The target is the alpha subunit of phenylalanyl-tRNA synthetase from Bacillaceae, possibly just one domain of it.

Target sequence: MRFEQFGFENMTGDLNRLDSLMSDYGLVRAEQWDYERVSYDRKFELKDGVFYLRVQGYAVEGDVGAHKAVIKLLVPLLGKHYYPHGLEYGEDEHFPSTLVKQCESVLAEIKKELDEFNGL

Starting minibinder: SKAKELIEILIKKEEERYKKTGDEDYKDVMEFIIKKLIKNSNGISEEQAKNLYGDVDFFAFYLDDEEKELIKEIIELMAQ

The two are predicted to dock like this:
Amino acid sequence: MRFEQFGFENMTGDLNRLDSLMSDYGLVRAEQWDYERVSYDRKFELKDGVFYLRVQGYAVEGDVGAHKAVIKLLVPLLGKHYYPHGLEYGEDEHFPSTLVKQCESVLAEIKKELDEFNGL
Amino acid sequence: SKAKELIEILIKKEEERYKKTGDEDYKDVMEFIIKKLIKNSNGISEEQAKNLYGDVDFFAFYLDDEEKELIKEIIELMAQ
């Protein structure tokens, strides 16, 4: 599912600041062979399955390999993990309402801090 | 070349879908991919092809089946 209500798609941020901010909320960046792309993921292991809150982005300026990049963020996603195929985000996926509300709360906090970045 | 012709078709598809939907994330993802395809339109190494296929998988949420197949065809042609 998409979380369009927060406005992440209009945000950019310094890579090092984003790494720190996201990690405070349990979203960690997977290492990429291609340093143009970033994904901040938080895993949720529930009785109903394994889910990921995912915030993707890509470098619009700088060099991610040197940890000096400006990242353009994309709309946050919630996906259910299916072994071995990966994440499914579609409307036919059932997401527990308590998980969705937790993700909305986390994203609201992140967005509040992202707004402060743009003020700096 | 055939790859460049297919890139032009992909650009038109992006323009039409963006005009219809107003989806800014779709537009940004497609422009990121298209810029890389244009930059590499004269030929690519096996490593570069693997990277471009990785973009399709990484951004799969934003792409419809037609777009995915068209991008993969372009990559295949550029890797010849």

All the structures and binding effects described here are computed predictions, and none comes from a measurement.

The first mutant swaps K to R at position 13, in the binder's first helix. Introducing it leaves the predicted affinity for the target about where it was. The starting design has no reliably modelled position on the target, and neither does the mutant, so there are no contacts to compare. Both side chains are long and positively charged, which makes this a mild change. The starting design stays on as the current lead.

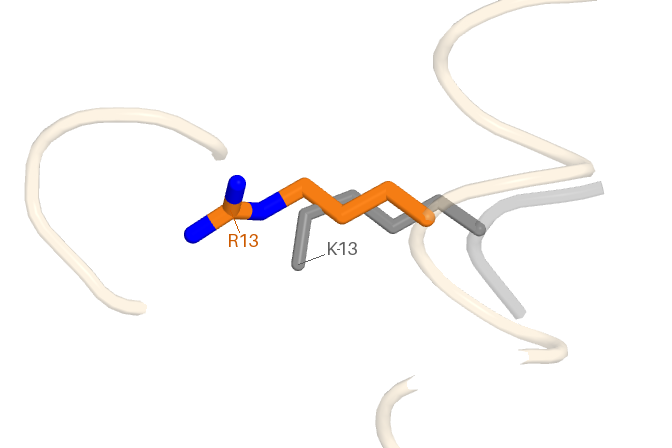
K to R at binder position 13, with the old side chain in gray and the new one in orange; target residues are blue in these close-ups, but none is near enough to appear here. Dashes in these pictures mark polar contacts in a single prediction; the text counts only contacts that most of the models share.

Next comes Y to F at position 18, in the same helix: likely on par with the current lead as a binder. The swap removes a hydroxyl group and keeps the aromatic ring. Where the binder sits remains uncertain with either residue, and Y18 is retained.

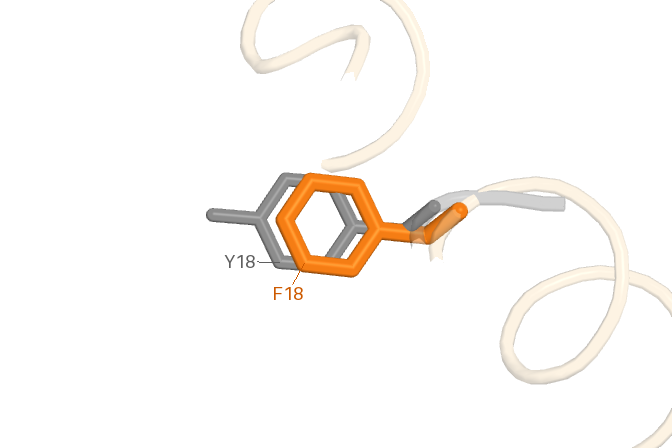
Y to F at binder position 18, with no target residue close enough to be drawn.

Taken on its own, F to D at position 58 appears to disfavor binding in the prediction. This swap, in the binder's third helix, replaces a large hydrophobic ring with a short, negatively charged side chain that is costly to shield from water. Neither version docks convincingly, so no particular lost contact can be blamed. One reasonable inference is that the target prefers a nonpolar surface here. The binder keeps F58.

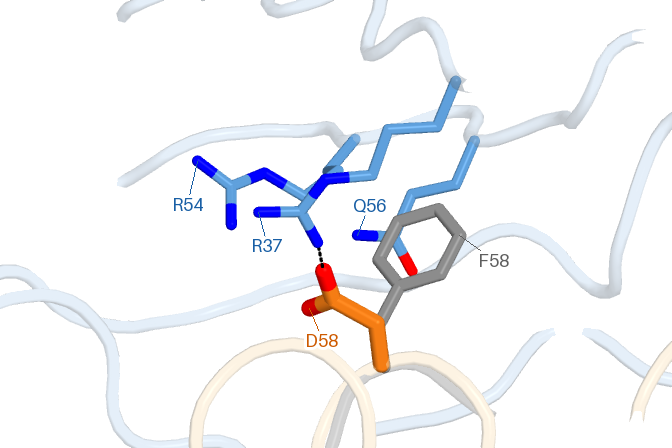
F to D at binder position 58, with the old binder laid onto the new pose and target residues R37, R54 and Q56 drawn.

With F to A at position 61, also in the third helix, the modelled interaction with the target is essentially unaffected. Cutting a phenyl ring back to a methyl group is a big change in shape, yet the placement of the binder is unresolved both before and after. In this background the ring shows no clear benefit or cost, and the swap is not adopted.

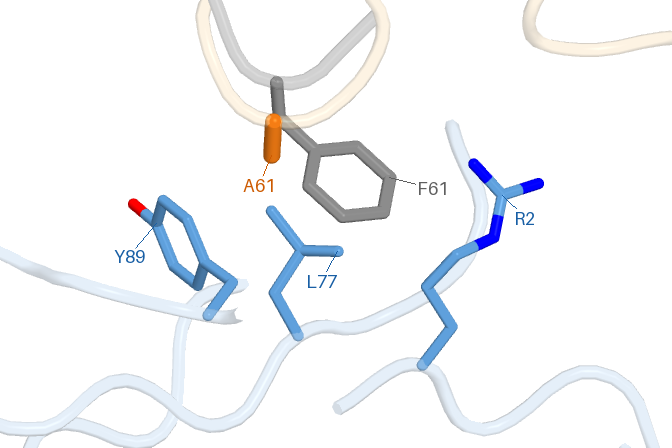
F to A at binder position 61, shown with target residues R2, L77 and Y89.

What G to E at position 54 does to predicted binding is leave it much as it is. This third-helix mutant does, however, take up a defined position on the target, which the current lead lacks. The new E54 rests against the target's W33 and forms a salt bridge with the target's R37, along with a backbone hydrogen bond to that same residue. An acid beside an arginine is a sensible pairing, but these contacts bring no overall gain, and they don't reveal why. G54 stays.

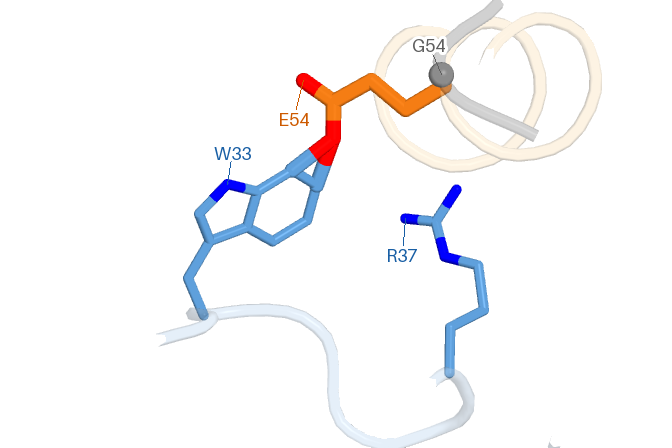
G to E at binder position 54, shown with target residues W33 and R37.

Introducing Y in place of F at position 59, again in the binder's third helix, lowers its predicted affinity. The only chemical difference is a hydroxyl at the tip of the ring. Such a group needs room and a hydrogen-bonding partner if it is buried, and it may find neither here. That is a guess, since neither version has a dependable binding arrangement to inspect. The swap is dropped.

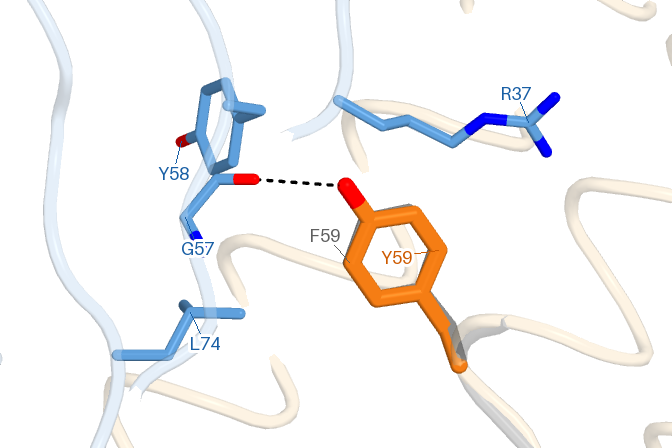
F to Y at binder position 59, shown with target residues R37, G57, Y58 and L74.

D to Q at position 55, on the same helix, gives what is likely a poorer binder than the current lead. Glutamine is longer than aspartate and carries no charge, so the result could mean that the negative charge is useful, or that a short side chain fits better. With both versions still uncertainly placed, contacts cannot decide between these readings. The binder keeps D55.

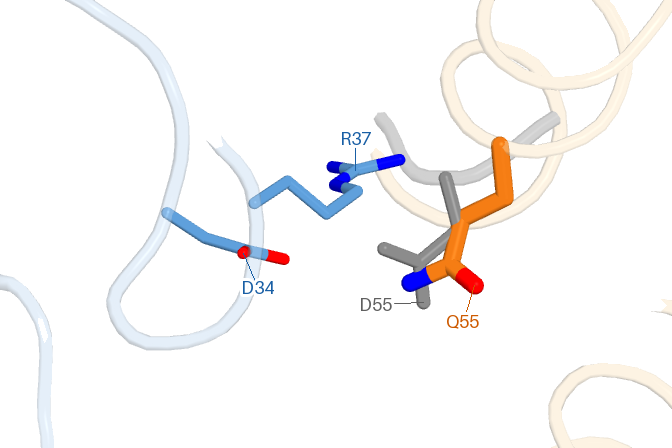
D to Q at binder position 55, shown with target residues D34 and R37.

On its own, E to Q at position 24 appears to favor binding in the model. The residue lies near the start of the binder's second helix, and the swap removes a negative charge while keeping nearly the same shape. The binder now settles into a defined position, although Q24 itself makes no consistent contact with the target, so direct contacts don't explain the gain.

Electrostatics might. Position 24 sits between the binder's D23 and D25, and the target has more acidic than basic residues, so thinning out this negative cluster could ease the approach. This mutant becomes the current lead, and Q24 is carried forward.

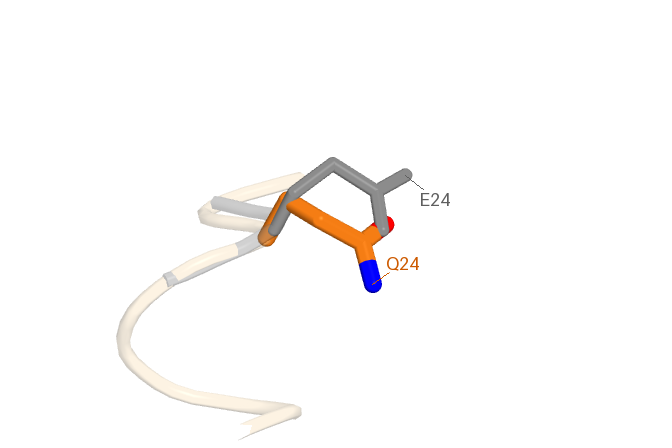
E to Q at binder position 24, with no target residue near enough to be shown.

When the new lead takes N to K at position 51, its interaction with the target is predicted to be disfavored. N51, in the binder's third helix, makes a hydrogen bond to the target's R37 that involves the backbone. With lysine there, the binder no longer has a well-defined position at all. The likely trouble is that a long, positively charged side chain replaces a compact neutral one right next to an arginine, where like charges would repel. N51 is kept.

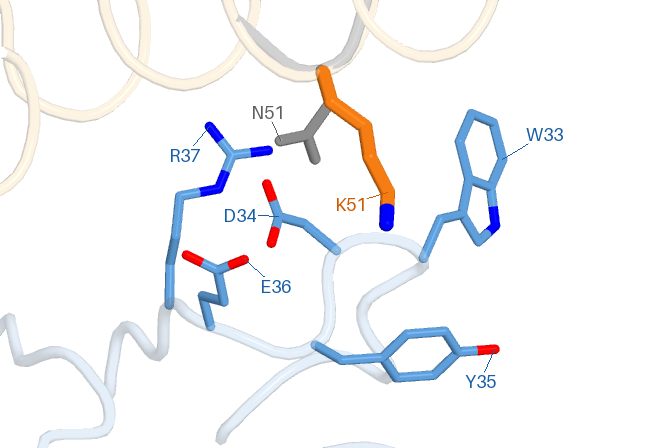
N to K at binder position 51, shown with target residues W33, D34, Y35, E36 and R37.

What F to L at position 58 does to predicted binding is weaken it sharply. In the current lead, the binder's F58 lies against the target's R37, V38, S39 and Q56, all in strands, and makes a backbone hydrogen bond to Q56. The leucine mutant cannot be placed on the target with any confidence.

Leucine is hydrophobic too, so a greasy side chain is evidently not enough. Together with the earlier aspartate result, this suggests that the site needs the size and flat face of an aromatic ring, which can cover a stretch of sheet that a smaller side chain cannot. F58 stays in the lead.

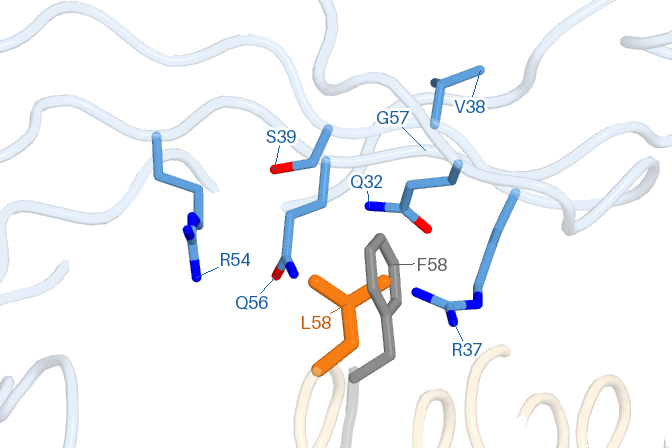
F to L at binder position 58, shown with target residues Q32, R37, V38, S39, R54, Q56 and G57.

Introducing S in place of D at position 25, in the binder's second helix, raises its predicted affinity by a large margin. The residue's own contacts are unchanged: both side chains sit against the target's L74 and V75 and hydrogen bond to the backbone of V75. Serine does this with a small, neutral hydroxyl, which plausibly suits a hydrophobic loop better than a bulkier, charged carboxylate.

The visible changes are elsewhere. The binder's Q24 now touches the target's E9, its G54 gains a backbone hydrogen bond to the target's R37, and its F59 reaches the target's G57. Meanwhile the binder's K36 stops leaning on the target's E36 and is no longer close to the like charge of the target's R37. It looks as though a smaller residue at one spot lets the whole binder seat itself better. This mutant, with Q24 and S25, is now the current lead.

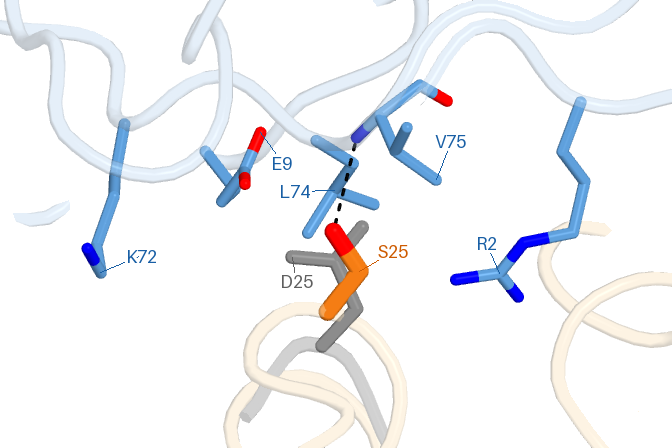
D to S at binder position 25, shown with target residues R2, E9, K72, L74 and V75.

F to A at position 61 returns, this time in the updated background: likely a better binder than the current lead. The binder's F61 touches only Y89 on the target, whereas A61 keeps that contact and also meets the target's L77. A smaller side chain reaching an extra neighbor suggests that the ring was holding the third helix slightly off the surface.

The same swap made no clear difference in the starting design, perhaps because a finer fit only counts once the binder has a settled position. A neutral result can depend on the sequence around it. A61 joins Q24 and S25 in the current lead.

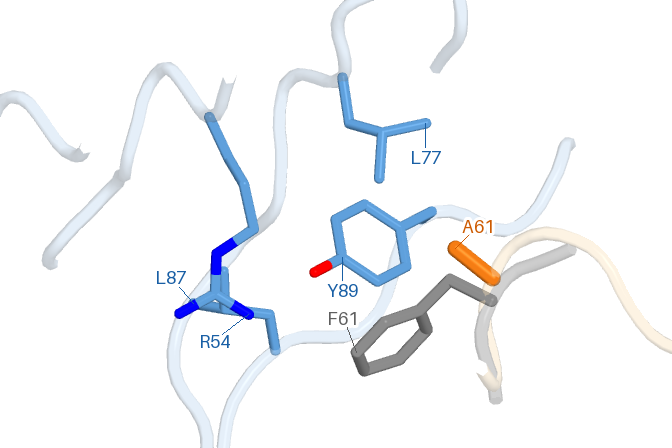
F to A at binder position 61, shown with target residues R54, L77, L87 and Y89.

Taken alone, N to G at position 42 is predicted to be neutral for binding. The residue is in the binder's loop between the second and third helices, and neither version keeps up any contact with the target. Glycine gives a loop more freedom, but that has no evident payoff here, and the lead keeps N42.

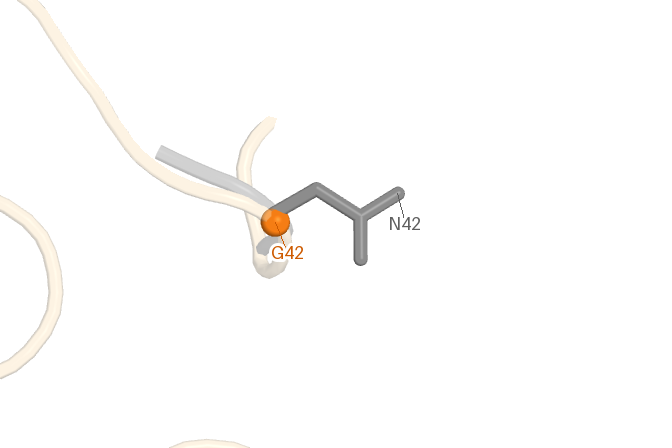
N to G at binder position 42, with no target residue close enough to be drawn.

In the mutant with K to R at position 39, the computed interaction with the target is about the same. This position in the binder's second helix has no lasting contact with the target in either form. The positive charge is preserved, and arginine's extra hydrogen-bonding capacity finds no partner across the interface. The swap is not taken up.

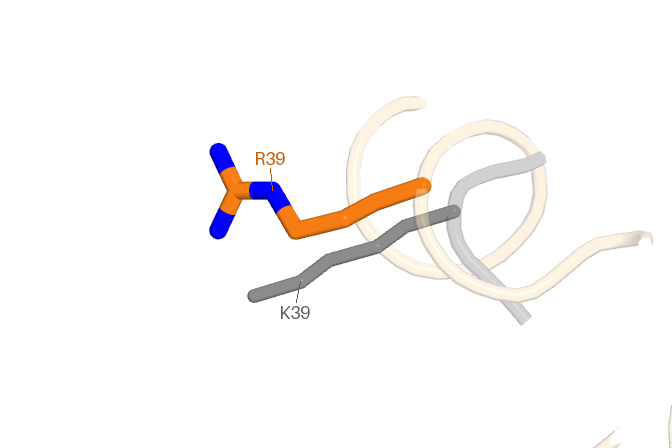
K to R at binder position 39, with no target residue in drawing range.

What I to L at position 38 does to modelled binding is leave it roughly as is. These two hydrophobic side chains are the same size and differ only in where they branch. Neither engages the target from this spot on the binder's second helix, so the change of shape has little to act on. I38 remains.

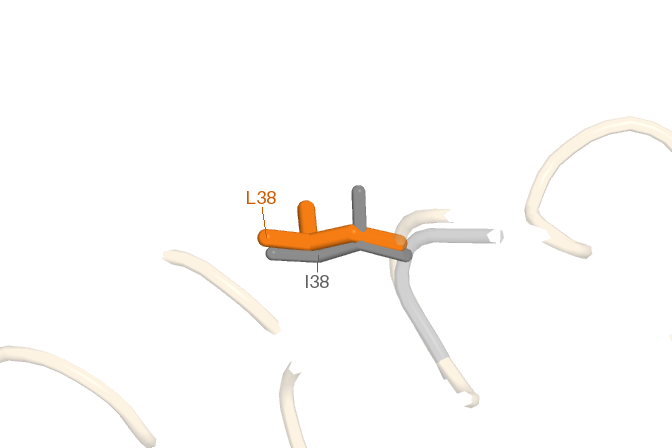
I to L at binder position 38, with no target residue near enough to appear.

Introducing N in place of S at position 25 lowers the binder's predicted affinity. Like serine, asparagine rests on the target's L74 and V75 and hydrogen bonds to the V75 backbone, and it even adds a contact with the target's E9. But the binder's Q24 loses its own contact with E9, its D28 comes away from the target's Y58, and its N51 loses the backbone hydrogen bond to the target's R37.

Asparagine is neutral and about the size of aspartate, and serine is predicted to beat both. Charge alone therefore cannot account for the preference at this position. Size seems to matter, with the larger side chains nudging the rest of the binder out of place. The current lead keeps S25.

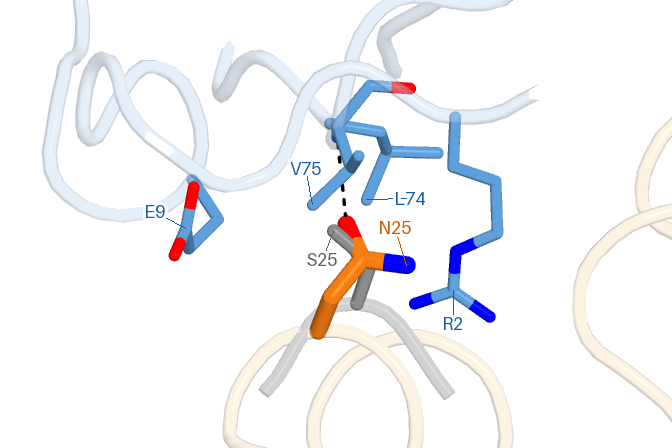
S to N at binder position 25, shown with target residues R2, E9, L74 and V75.

I to V at position 75 of the binder is likely to bind on par with the current lead. The swap trims one carbon from a hydrophobic side chain in the fourth helix. Neither residue has a sustained contact with the target, which fits the lack of effect, and the isoleucine is retained.

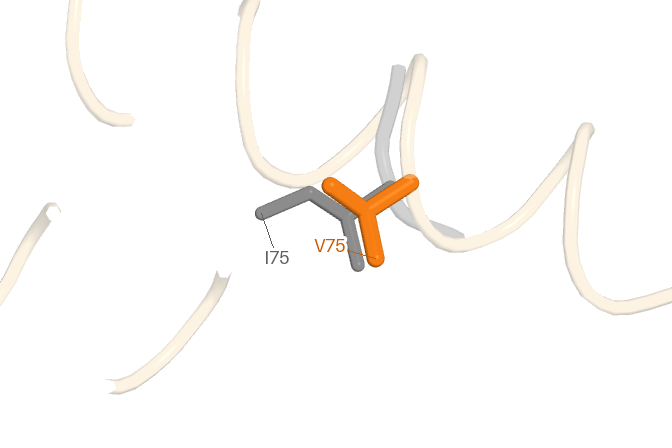
I to V at binder position 75, with no target residue close enough to be shown.

By itself, E to D at position 69 appears to be binding-neutral in the prediction. This fourth-helix swap shortens the side chain and keeps its negative charge. Reach can matter for a salt bridge, but neither acid has a steady partner on the target. The binder keeps E69.

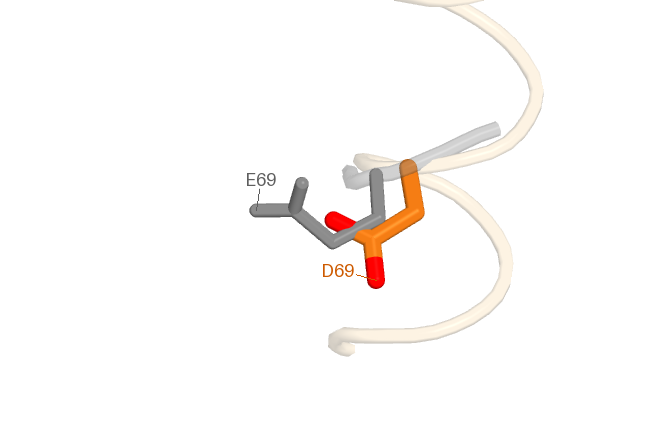
E to D at binder position 69, with no target residue near enough to be drawn.

With N to R at position 40, in the binder's second helix, interaction with the target is expected to be largely unaffected. The swap adds both length and positive charge, yet arginine forms no stable contact with the target, just as asparagine forms none. An extra positive charge at this spot does not seem to help, even against an acidic target, and N40 stays.

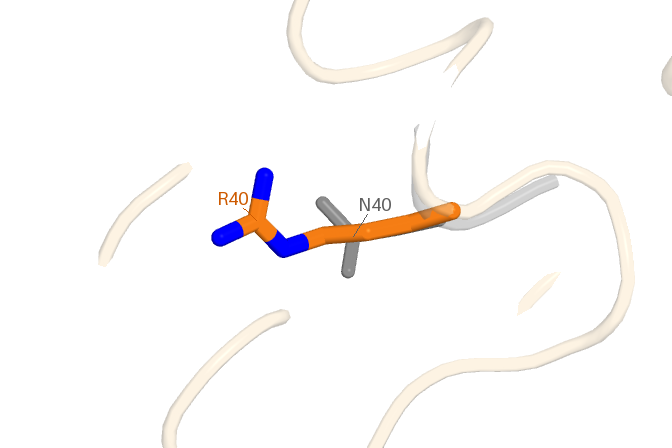
N to R at binder position 40, with no target residue within drawing distance.

The best design overall carries three swaps: E to Q at position 24, D to S at position 25 and F to A at position 61. It is predicted to bind far better than the starting design, and its interface is modelled with confidence.

Final sequence: SKAKELIEILIKKEEERYKKTGDQSYKDVMEFIIKKLIKNSNGISEEQAKNLYGDVDFFAAYLDDEEKELIKEIIELMAQ

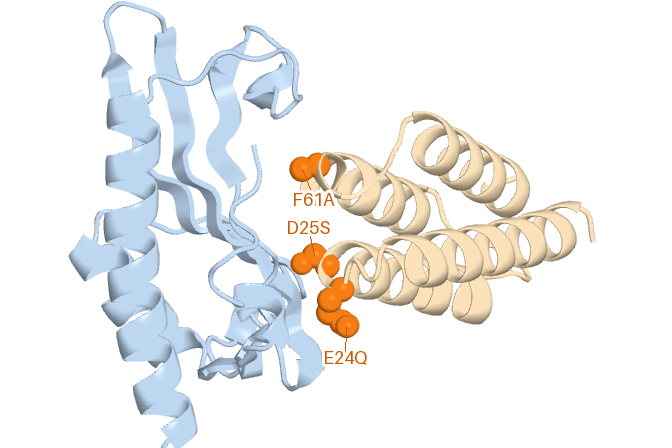
The whole final complex, with the target in pale blue, the binder in pale orange and the side chains that differ from the start as orange spheres.

The predictions favor a binder that lays two helices across the target's strands and the loop holding L74 and V75. On the binder's third helix, F58 covers the target's R37, V38, S39 and Q56, while F59 meets the target's R37, Q56, G57, Y58 and L74. Phenylalanine is preferred at both, over leucine or aspartate at 58 and over tyrosine at 59. Position 61 does better with a small alanine against the target's L77 and Y89. Beside it, the binder's Y62, which was never varied, contacts the target's L74 and L77 and hydrogen bonds to the V75 backbone.

On the second helix, the models favor a neutral glutamine at 24, next to the target's E9, and a small serine at 25 that can also bond to the target's V75 backbone. The binder's V29 and F32 add nonpolar contact, and its D23, D28 and K36 form salt bridges with the target's R2, K72 and E36 respectively, though none of these positions was tested. The target's R37 is a hub, with backbone hydrogen bonds from the binder's N51 and G54 and a salt bridge from its D55, which may be why glutamine at 55 fares worse.

What the predictions argue against is lysine at binder position 51, acids at 24 and 25, extra bulk at 25 or 61, and losing the ring at 58. The swaps tried at positions with no target contact in the final design make little predicted difference either way.